Substitutions in a minibinder against peptidyl-tRNA hydrolase

The starting design was a helical minibinder of 91 residues, modelled with its first and fourth helices lying against a mostly helical surface of peptidyl-tRNA hydrolase from Rhabditida. Every structure and every effect on binding described here was computed, not measured.

Target sequence: QKKFYNCDGINSAINWILEHSNESEYESDVNGYQVAMGAHKMIFVINMNLKMGTGKLAAQVGHASISVYRLAQRKEEGQRALEAWRACGEMKVVVKGQNTEHLLELFKMAKDLRFFPCFFYMGLFAYVVSDAGRTQIPAGSRTVLAIFGPSDLVDSVTGQLKLL

Starting binder sequence: DHRGRIIMFLMAQAAIKLAAGKKKEGYEIIKVIGELAKDDPIYKRAFNKFLPVVAEYERRMKNGEKHLKVVHDFHMNVAAVVKNLAKALAQ

Folding the sequences together gives this model.
């Protein structure tokens, strides 16, 4: 499959659309719009309240990464998003979240944006990790939230969060 | 209609850029939408519904309302404008 994913993001997509806006052969389909979406990233939101040690934190990020990757693989639009992500360096960013409630709030927003309005069912993919062997409190403690999708859309959800 | 699909796409992308903090890029897209919509009453009406949604987003951000709530509402309100345009085109 020979698809070009432009890491310049939306500006390149706008130029492409403008160059083809008056041509009868500019067919807008899911593939064309996903190419126009540009760069993709994975963001991992860490529950800082849990005070995980370095090793556990790293393992939980690894788990979240694999899990969100598998989630995206199950959907055709996710497969195209993963292709774009691979083409642009597989960007991964780790950021600070406050606590379980904060992670779940971000998770819900990411889920609401998964079915991006109208034409884009390739919004955000999200997966939240629980520590199944360490649930000492009521169910619901979460260690890491992974969010994957177009870089600017991910940033609209998590851009205010500080790097770890 | 390909022009309508392009306008709907650009409305979503403008919202994404603004919400990501890329204000200059977001407004560049809004200008392009305006140019694409200016000569058609259906597209012009949709653009006129879109602009107040952007203005309300900026007002709430300036007023320091909760960021995640403001951004969520913005995306949902833009989606509503886009859906209404799609319905008008399908009529």
């Amino acid at each position: 499959q020979k698809k070009f994913y432009n890491c310049d993001g939306i500006n390149s997509a706008i130029n492409w659309i403008l160059e083809h806006s008056n041509e009868s052969e500019y067919e807008s389909d899911v593939n064309g719009y996903q190419v126009a979406m540009g760069a993709h990233k994975m963001i991992f939101v860490i529950n800082m309240n849990l005070k995980m040690g370095t090793g556990k934190l790293a393992a939980q990020v690894g788990h979240a990464s694999i899990s969100v990757y598998r989630l995206a693989q199950r959907k055709e639009e996710g497969q195209r998003a993963l292709e774009a992500w691979r083409a642009c360096g597989e960007m991964k960013v780790v950021v600070k979240g406050q606590n379980t409630e904060h992670l779940l709030e971000l998770f819900k927003m990411a889920k609401d944006l998964r079915f991006f309005p109208c034409f884009f069912y390739m919004g955000l993919f999200a997966y939240v990790v629980s520590d199944a062997g360490r649930t000492q409190i009521p169910a619901g403690s979460r260690t890491v939230l992974a969010i994957f999708g177009p870089s600017d859309l991910v940033d609209s959800v998590t851009g205010q969060l500080k790097l770890l | 209609d390909h022009r309508g699909r392009i306008i709907m796409f650009l409305m979503a992308q403008a919202a994404i850029k603004l919400a990501a903090g890329k204000k200059k890029e977001g407004y560049e897209i809004i200008k392009v939408i305006g140019e694409l919509a200016k000569d058609d009453p259906i597209y012009k009406r949709a653009f006129n519904k879109f602009l107040p949604v952007v203005a309300e987003y900026e007002r709430r951000m300036k007023n320091g309302e909760k960021h995640l709530k403001v951004v969520h509402d913005f995306h949902m309100n833009v989606a509503a404008v886009v859906k209404n345009l799609a319905k008008a085109l399908a009529q």

Along binder helix 1, Ile6 and Phe9 lay against target Ile17, and Ile16 reached target Asp152 and Leu153. Binder Lys17 and Lys22 both formed salt bridges with that aspartate. Helix 4 ran past target Met109, Leu113 and Ser156, while Ile29 in helix 2 touched target Ile10. This design served as the first lead. All substitutions below were made in the binder.

The first candidate was Lys17→Asn + Lys66→Asn. Lys17 in helix 1 had paired with target Asp152, and Lys66, in the loop before helix 4, with target Glu105. Introducing these substitutions lowered the predicted affinity. The binder shifted, with Asn17 only grazing the target and Asn66 making no lasting contact. A short, neutral amide cannot form a salt bridge, so lost charge pairing was the likely cost, though the two positions could not be separated.

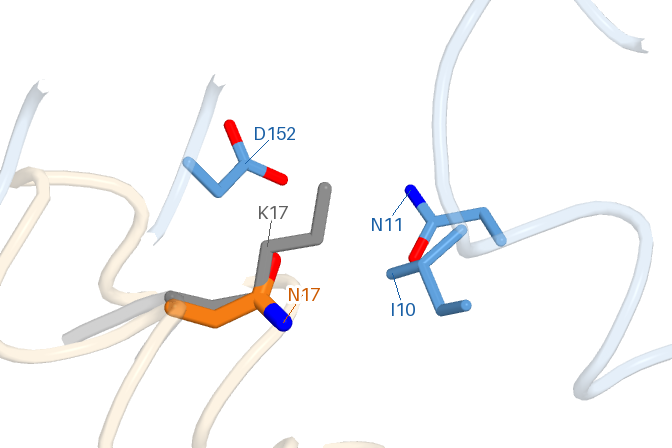
Lys17→Asn, with the old side chain in gray, the new one in orange, and target Ile10, Asn11 and Asp152 in blue. Dashes in these pictures mark polar contacts in a single prediction; some don't hold up in repeat predictions, and the text doesn't count them.

Next came Lys22→His + Ile29→Asp. Lys22, in the loop after helix 1, had bridged to target Asp152, and Ile29 had rested on target Ile10. In the model, the change seemed to hurt. His22 made a hydrogen bond to Asp152, but Asp29 found no stable partner, and binder Lys17 lost its salt bridge as the pose moved. Weaker charge pairing and a carboxylate in place of a hydrophobic contact could both have contributed.

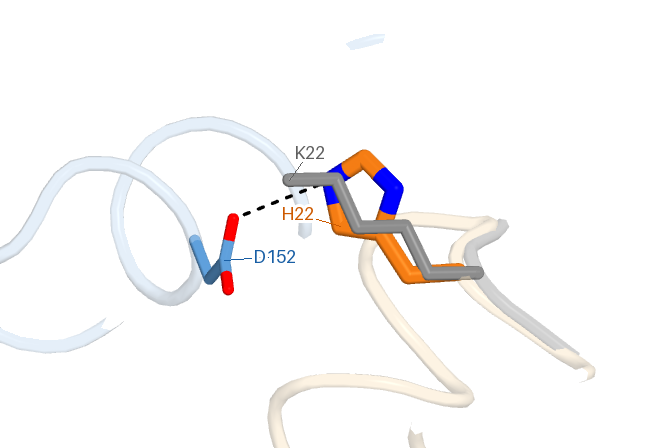
Lys22→His beside target Asp152, with the old binder superimposed on the new pose.

Lys22→Arg + Leu68→Phe altered the same loop lysine along with a helix 4 leucine that sat against target Glu105, Leu106 and Met109. Binding was expected to be weaker than the current lead's. Arg22 preserved the salt bridge to target Asp152, but in the shifted complex Phe68 touched only Glu105. I suspect the rigid ring fitted less well than leucine, although the arginine may have shared the blame.

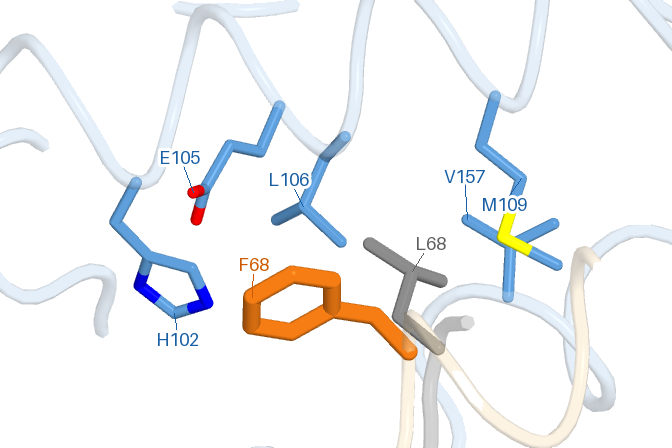
Leu68→Phe among target His102, Glu105, Leu106, Met109 and Val157.

Ile6→Glu + Lys17→Leu replaced helix 1 residues that had contacted target Ile17 and Asp152, respectively. Set against the current lead, this candidate was predicted to bind more weakly. The binder moved, Glu6 held no steady contact, and Leu17 merely brushed Asp152. Each substitution plausibly mismatched its surroundings, putting a charge where there had been hydrophobic packing and a hydrocarbon where there had been an ion pair.

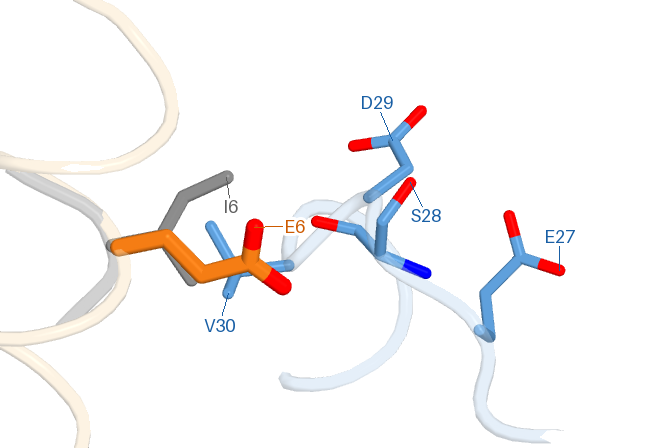
Ile6→Glu with target Glu27, Ser28, Asp29 and Val30, the old binder overlaid on the new pose.

In Ala12→Thr + His75→Tyr, the helix 1 alanine had no regular partner, while the helix 4 histidine had touched target Leu113 and hydrogen-bonded to target Ser156. The pair appeared beneficial to predicted binding and became the current lead. In an adjusted pose, Tyr75 retained the hydrogen bond and nestled among target Met109, Leu113, Phe116, Phe119 and Leu153. Thr12 met target Cys118 and Phe119 and hydrogen-bonded to the Cys118 backbone. Tyrosine probably filled a hydrophobic pocket more completely while still satisfying the serine, though the threonine may also have helped.

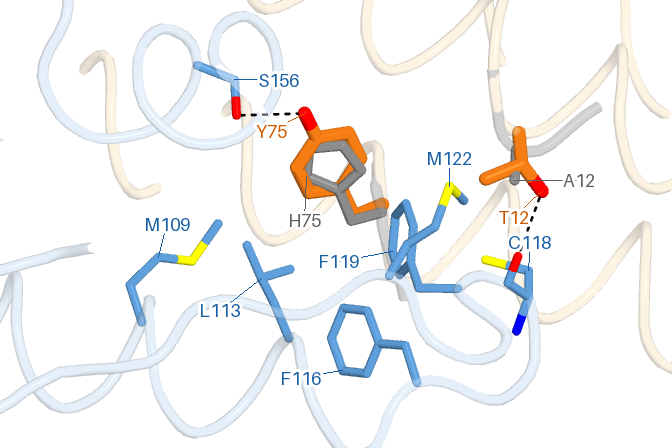
His75→Tyr and Ala12→Thr with target Met109, Leu113, Phe116, Cys118, Phe119, Met122 and Ser156.

Ile16→Tyr + Ala79→Leu was built on that lead, where Ile16 lay against target Phe119, Asp152 and Leu153, and Ala79 in helix 4 just reached target Cys118. The prediction classed it as affinity-lowering. Tyr16 contacted target Phe116 and Leu153, Leu79 met target Pro117, and the binder shifted, separating its Met76 from Phe116. Enlarging both side chains may have disturbed the seating of the two helices.

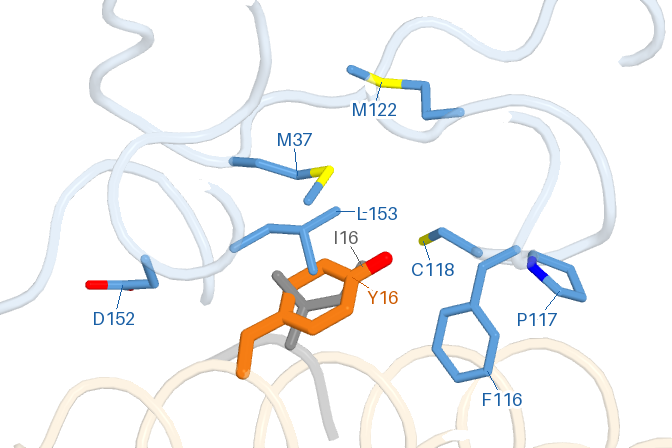
Ile16→Tyr amid target residues including Phe116, Met122, Asp152 and Leu153.

Lys66→Ala + Val82→Glu replaced the loop lysine paired with target Glu105 and a helix 4 valine resting on target Cys118. Introducing them left the computed affinity about the same, and the current lead was retained. Ala66 made no persistent contact, while Glu82 and binder Ala79 settled against target Pro117 in a shifted pose. The Lys66 salt bridge therefore looked dispensable, unless the new contacts compensated for it. In hindsight, this made Lys17 the likelier source of the first candidate's loss.

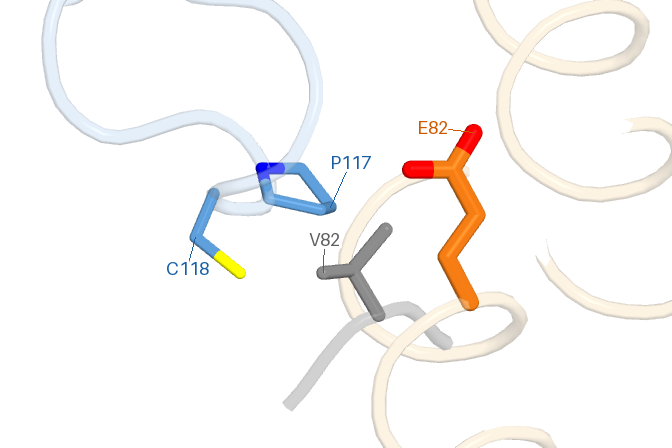
Val82→Glu beside target Pro117 and Cys118.

His67→Thr + Tyr75→Phe changed two helix 4 residues. His67 had hydrogen-bonded to target Gln160 and the backbone of target Ser156, and Tyr75 had bonded to Ser156 from its pocket. The change seemed to hurt modelled binding. The pose moved, and although Thr67 still held Gln160 and Phe75 kept most of the ring's packing, neither made a hydrogen bond to Ser156. That suggested polar anchoring on this serine mattered, without isolating the tyrosine hydroxyl's share.

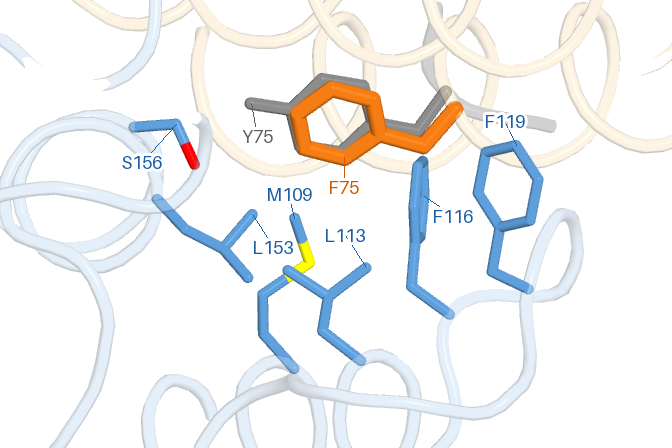
Tyr75→Phe among target Met109, Leu113, Phe116, Phe119, Leu153 and Ser156.

Ile6→Gln + Ile16→Phe followed. In the current lead, Ile6 touched target Tyr26, and Ile16 touched target Phe119, Asp152 and Leu153. Expected binding was on par with the lead's, so neither substitution was kept. Gln6 lay against target Ile17, and Phe16 against target Phe116, Met122 and Leu153. Position 16 could apparently accommodate a ring, so the earlier trouble with tyrosine may have come from its hydroxyl or from the accompanying Leu79.

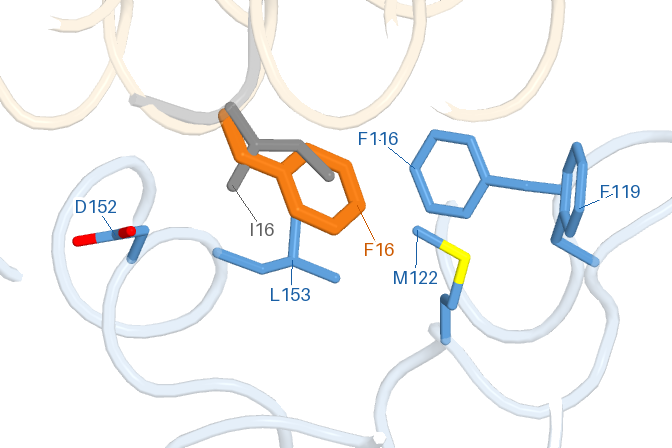
Ile16→Phe with target Phe116, Phe119, Met122, Asp152 and Leu153.

Ala19→Gln + Lys22→Leu replaced a helix 1 alanine lying on target Ser156 and the loop lysine bridging to target Asp152. Compared with the current lead, the candidate bound more weakly in the prediction. Gln19 gained a hydrogen bond to Ser156, but Leu22 had no consistent partner, and in the altered pose binder Lys17 also let go of Asp152. The added hydrogen bond probably could not repay the lost salt bridges.

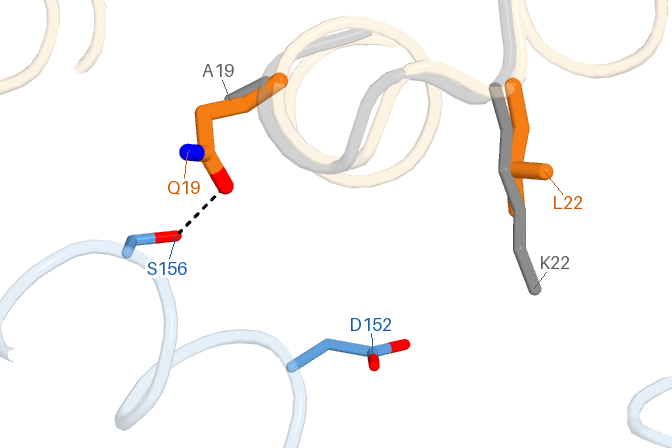
Ala19→Gln and Lys22→Leu near target Asp152 and Ser156, with the old binder superimposed on the new pose.

Thr12→Met + Lys31→Leu exchanged the threonine that contacted target Cys118 and Phe119 and a helix 2 lysine with no steady role at the interface. The change seemed to do little to predicted binding and was not carried forward. Met12 stayed on Cys118 without the backbone hydrogen bond, and Leu31 reached target Ile10. Either that bond was worth little or the new hydrophobic contact helped offset its loss.

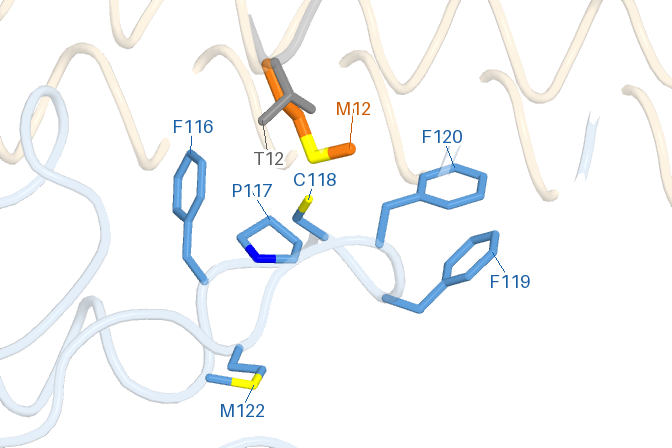
Thr12→Met beside target Phe116, Pro117, Cys118, Phe119, Phe120 and Met122.

In Gln13→Leu + Lys49→Asp, the helix 1 glutamine had only skimmed target Gln34 and Met122, and the helix 3 lysine had no lasting target contact. The pair appeared beneficial to computed binding and joined Thr12 and Tyr75 in the current lead. Leu13 lay against target Ile10, while Asp49 remained unengaged. Elsewhere, binder Arg5 gained a salt bridge to target Asp29 and binder Phe9 gained target Tyr33 and Ala36, although binder His67 released target Gln160. A nonpolar residue at 13 may have seated helix 1 better, but an indirect effect of Asp49 could not be excluded.

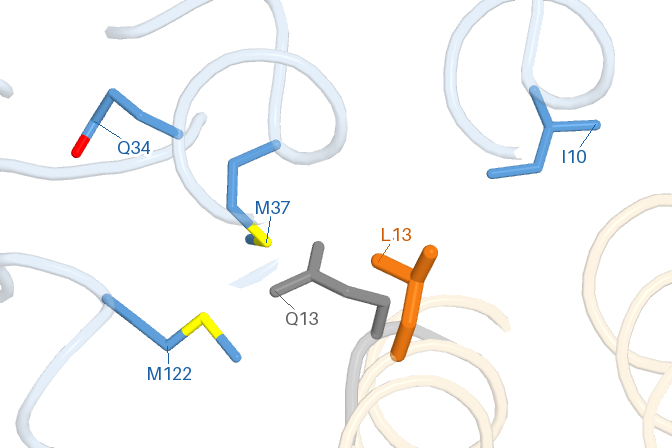
Gln13→Leu with target Ile10, Gln34, Met37 and Met122.

Phe9→His + Ile16→Ala again altered helix 1. Phe9 now sat among target Ile17, Tyr33, Ala36, Met37 and Met122, and Ile16 among target Phe119, Met122, Asp152 and Leu153. Introducing the pair reduced the predicted affinity. His9 kept only Tyr33, to which it hydrogen-bonded, and Ala16 scarcely reached the target. A smaller, polar ring and a lone methyl group presumably buried too little of this hydrophobic surface.

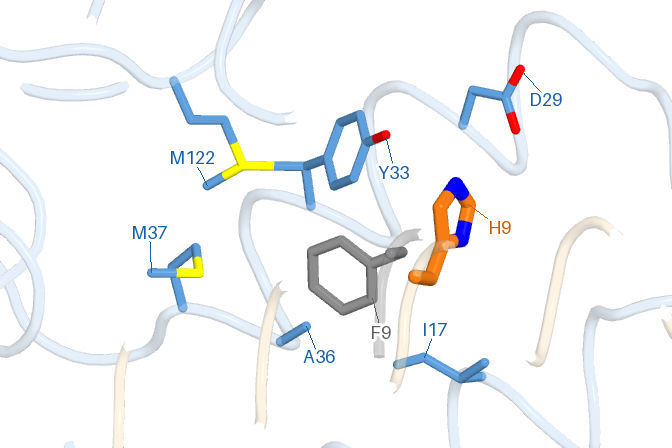
Phe9→His among target Ile17, Asp29, Tyr33, Ala36, Met37 and Met122.

Thr12→Trp + Tyr75→Ile replaced the threonine, now against target Cys118, Phe119 and Met122, and the tyrosine in the pocket beside target Ser156. Binding was expected to be far weaker than the current lead's. Ile75 touched only target Leu113, while Trp12 lay on target Pro117 and hydrogen-bonded to its backbone. The binder shifted, and its His2 and Phe9 lost target Ser21 and Ile17, respectively. An underfilled pocket was a likely cause, perhaps compounded by the bulky indole displacing helix 1.

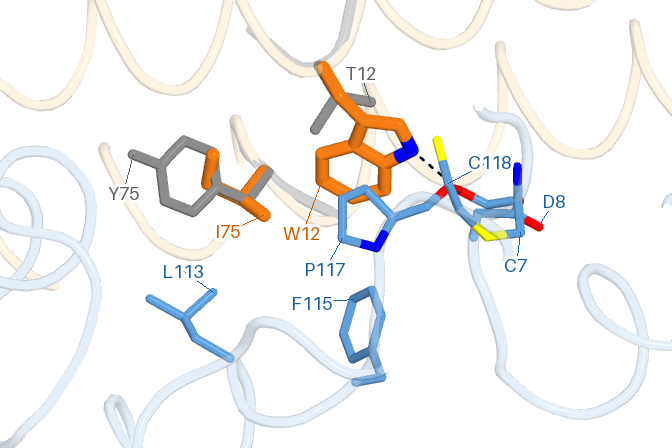
Tyr75→Ile and Thr12→Trp with target residues including Leu113, Pro117 and Cys118, the old binder overlaid on the new pose.

Lys22→Met + Tyr75→Val changed the same pocket tyrosine together with the loop partner of target Asp152. Against the current lead, this candidate was modelled as binding much more weakly. Val75 reached only target Leu113 and Phe116, and Met22 hardly touched Asp152. Like isoleucine, valine seemed too short to span the pocket and could offer no side-chain hydrogen bond to target Ser156. The missing salt bridge probably added to the penalty.

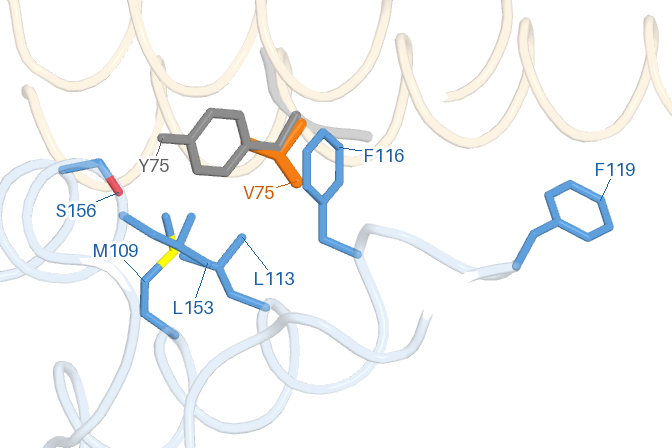
Tyr75→Val among target Met109, Leu113, Phe116, Phe119, Leu153 and Ser156.

Met8→Ser + Lys83→Glu involved residues in helices 1 and 4 that had lightly brushed target Cys118 and Pro117, respectively. The candidate was computed to be affinity-preserving, and the current lead stayed in place. Ser8 still grazed Cys118, and Glu83 rested against Pro117. These positions seemed peripheral enough to tolerate a smaller side chain and a reversed charge.

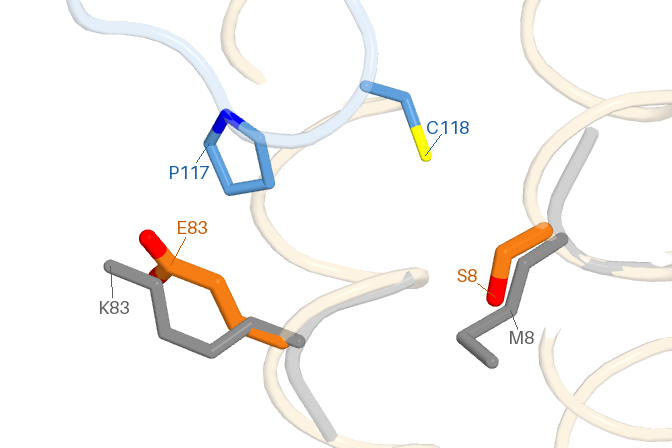
Lys83→Glu and Met8→Ser near target Pro117 and Cys118.

Ile29→Tyr + His72→Val replaced a helix 2 residue lying on target Ile10 and Ile14 and a helix 4 residue lying on target Met109 and Phe116. Introducing them sharply lowered the predicted affinity. The binder could not be placed reliably, so there were no trustworthy contacts to explain the result. Crowding at 29 and lost packing at 72 were only possibilities.

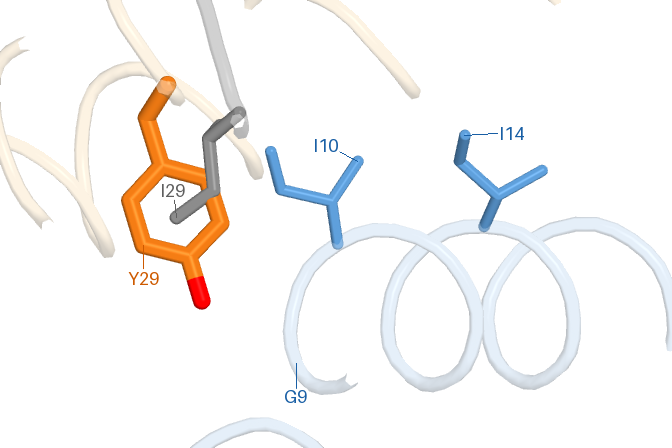
Ile29→Tyr with target Gly9, Ile10 and Ile14.

In Ala19→Gln + Glu25→Tyr, the alanine had been in marginal contact with target Ser156, and the helix 2 glutamate had lain against target Ile10. The change seemed to hurt badly in the prediction. Gln19 hydrogen-bonded to Ser156 and Tyr25 stayed on Ile10, but binder His67 lost its bond to the Ser156 backbone. Binder Phe9 and Lys17 also lost packing against target Met122 and Asp152, respectively. Both candidates carrying Gln19 fared worse, hinting that a small residue suited this spot, though the contacts did not fully explain so large a drop.

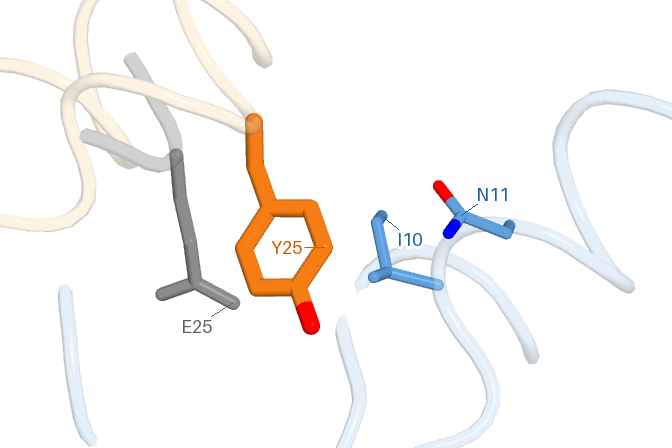
Glu25→Tyr beside target Ile10 and Asn11.

The best design overall thus carried Ala12→Thr + Gln13→Leu + Lys49→Asp + His75→Tyr. It was predicted to bind far better than the starting design, and its interface was modelled with confidence.

Final binder sequence: DHRGRIIMFLMTLAAIKLAAGKKKEGYEIIKVIGELAKDDPIYKRAFNDFLPVVAEYERRMKNGEKHLKVVHDFYMNVAAVVKNLAKALAQ

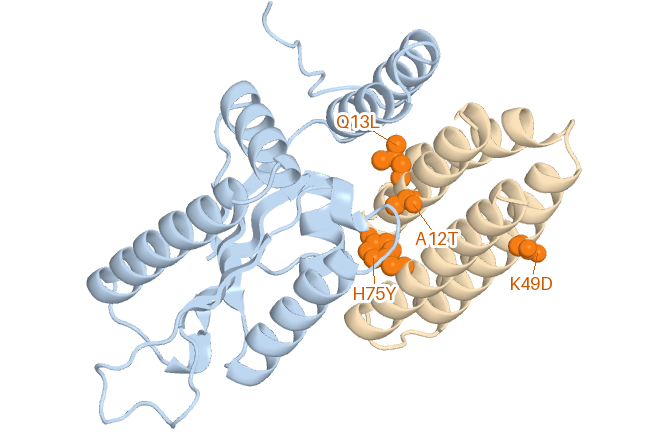
The whole final complex, with the target in pale blue, the binder in pale orange and the side chains that differ from the start as orange spheres.

Taken together, the predictions favored a binder with well-fitted hydrophobic side chains on helices 1 and 4 and polar anchors beside them, although paired substitutions left each assignment an inference. The clearest preference was for tyrosine at binder position 75, its ring against target Met109, Leu113, Phe116, Phe119 and Leu153 and its hydroxyl available to target Ser156. On helix 1, the models favored phenylalanine at 9, leucine at 13, isoleucine or phenylalanine at 16, and threonine or methionine at 12. They also favored keeping binder Lys17 and Lys22 beside target Asp152, and retaining binder Ile29, His67, Leu68 and His72.

Binder positions 8, 66, 82 and 83 looked more forgiving. The things to avoid, by these predictions, were short aliphatic residues at 75, loss of positive charge near target Asp152, acidic residues at the hydrophobic contacts made by 6 and 29, and extra bulk such as tryptophan at 12, glutamine at 19, tyrosine at 29 or phenylalanine at 68.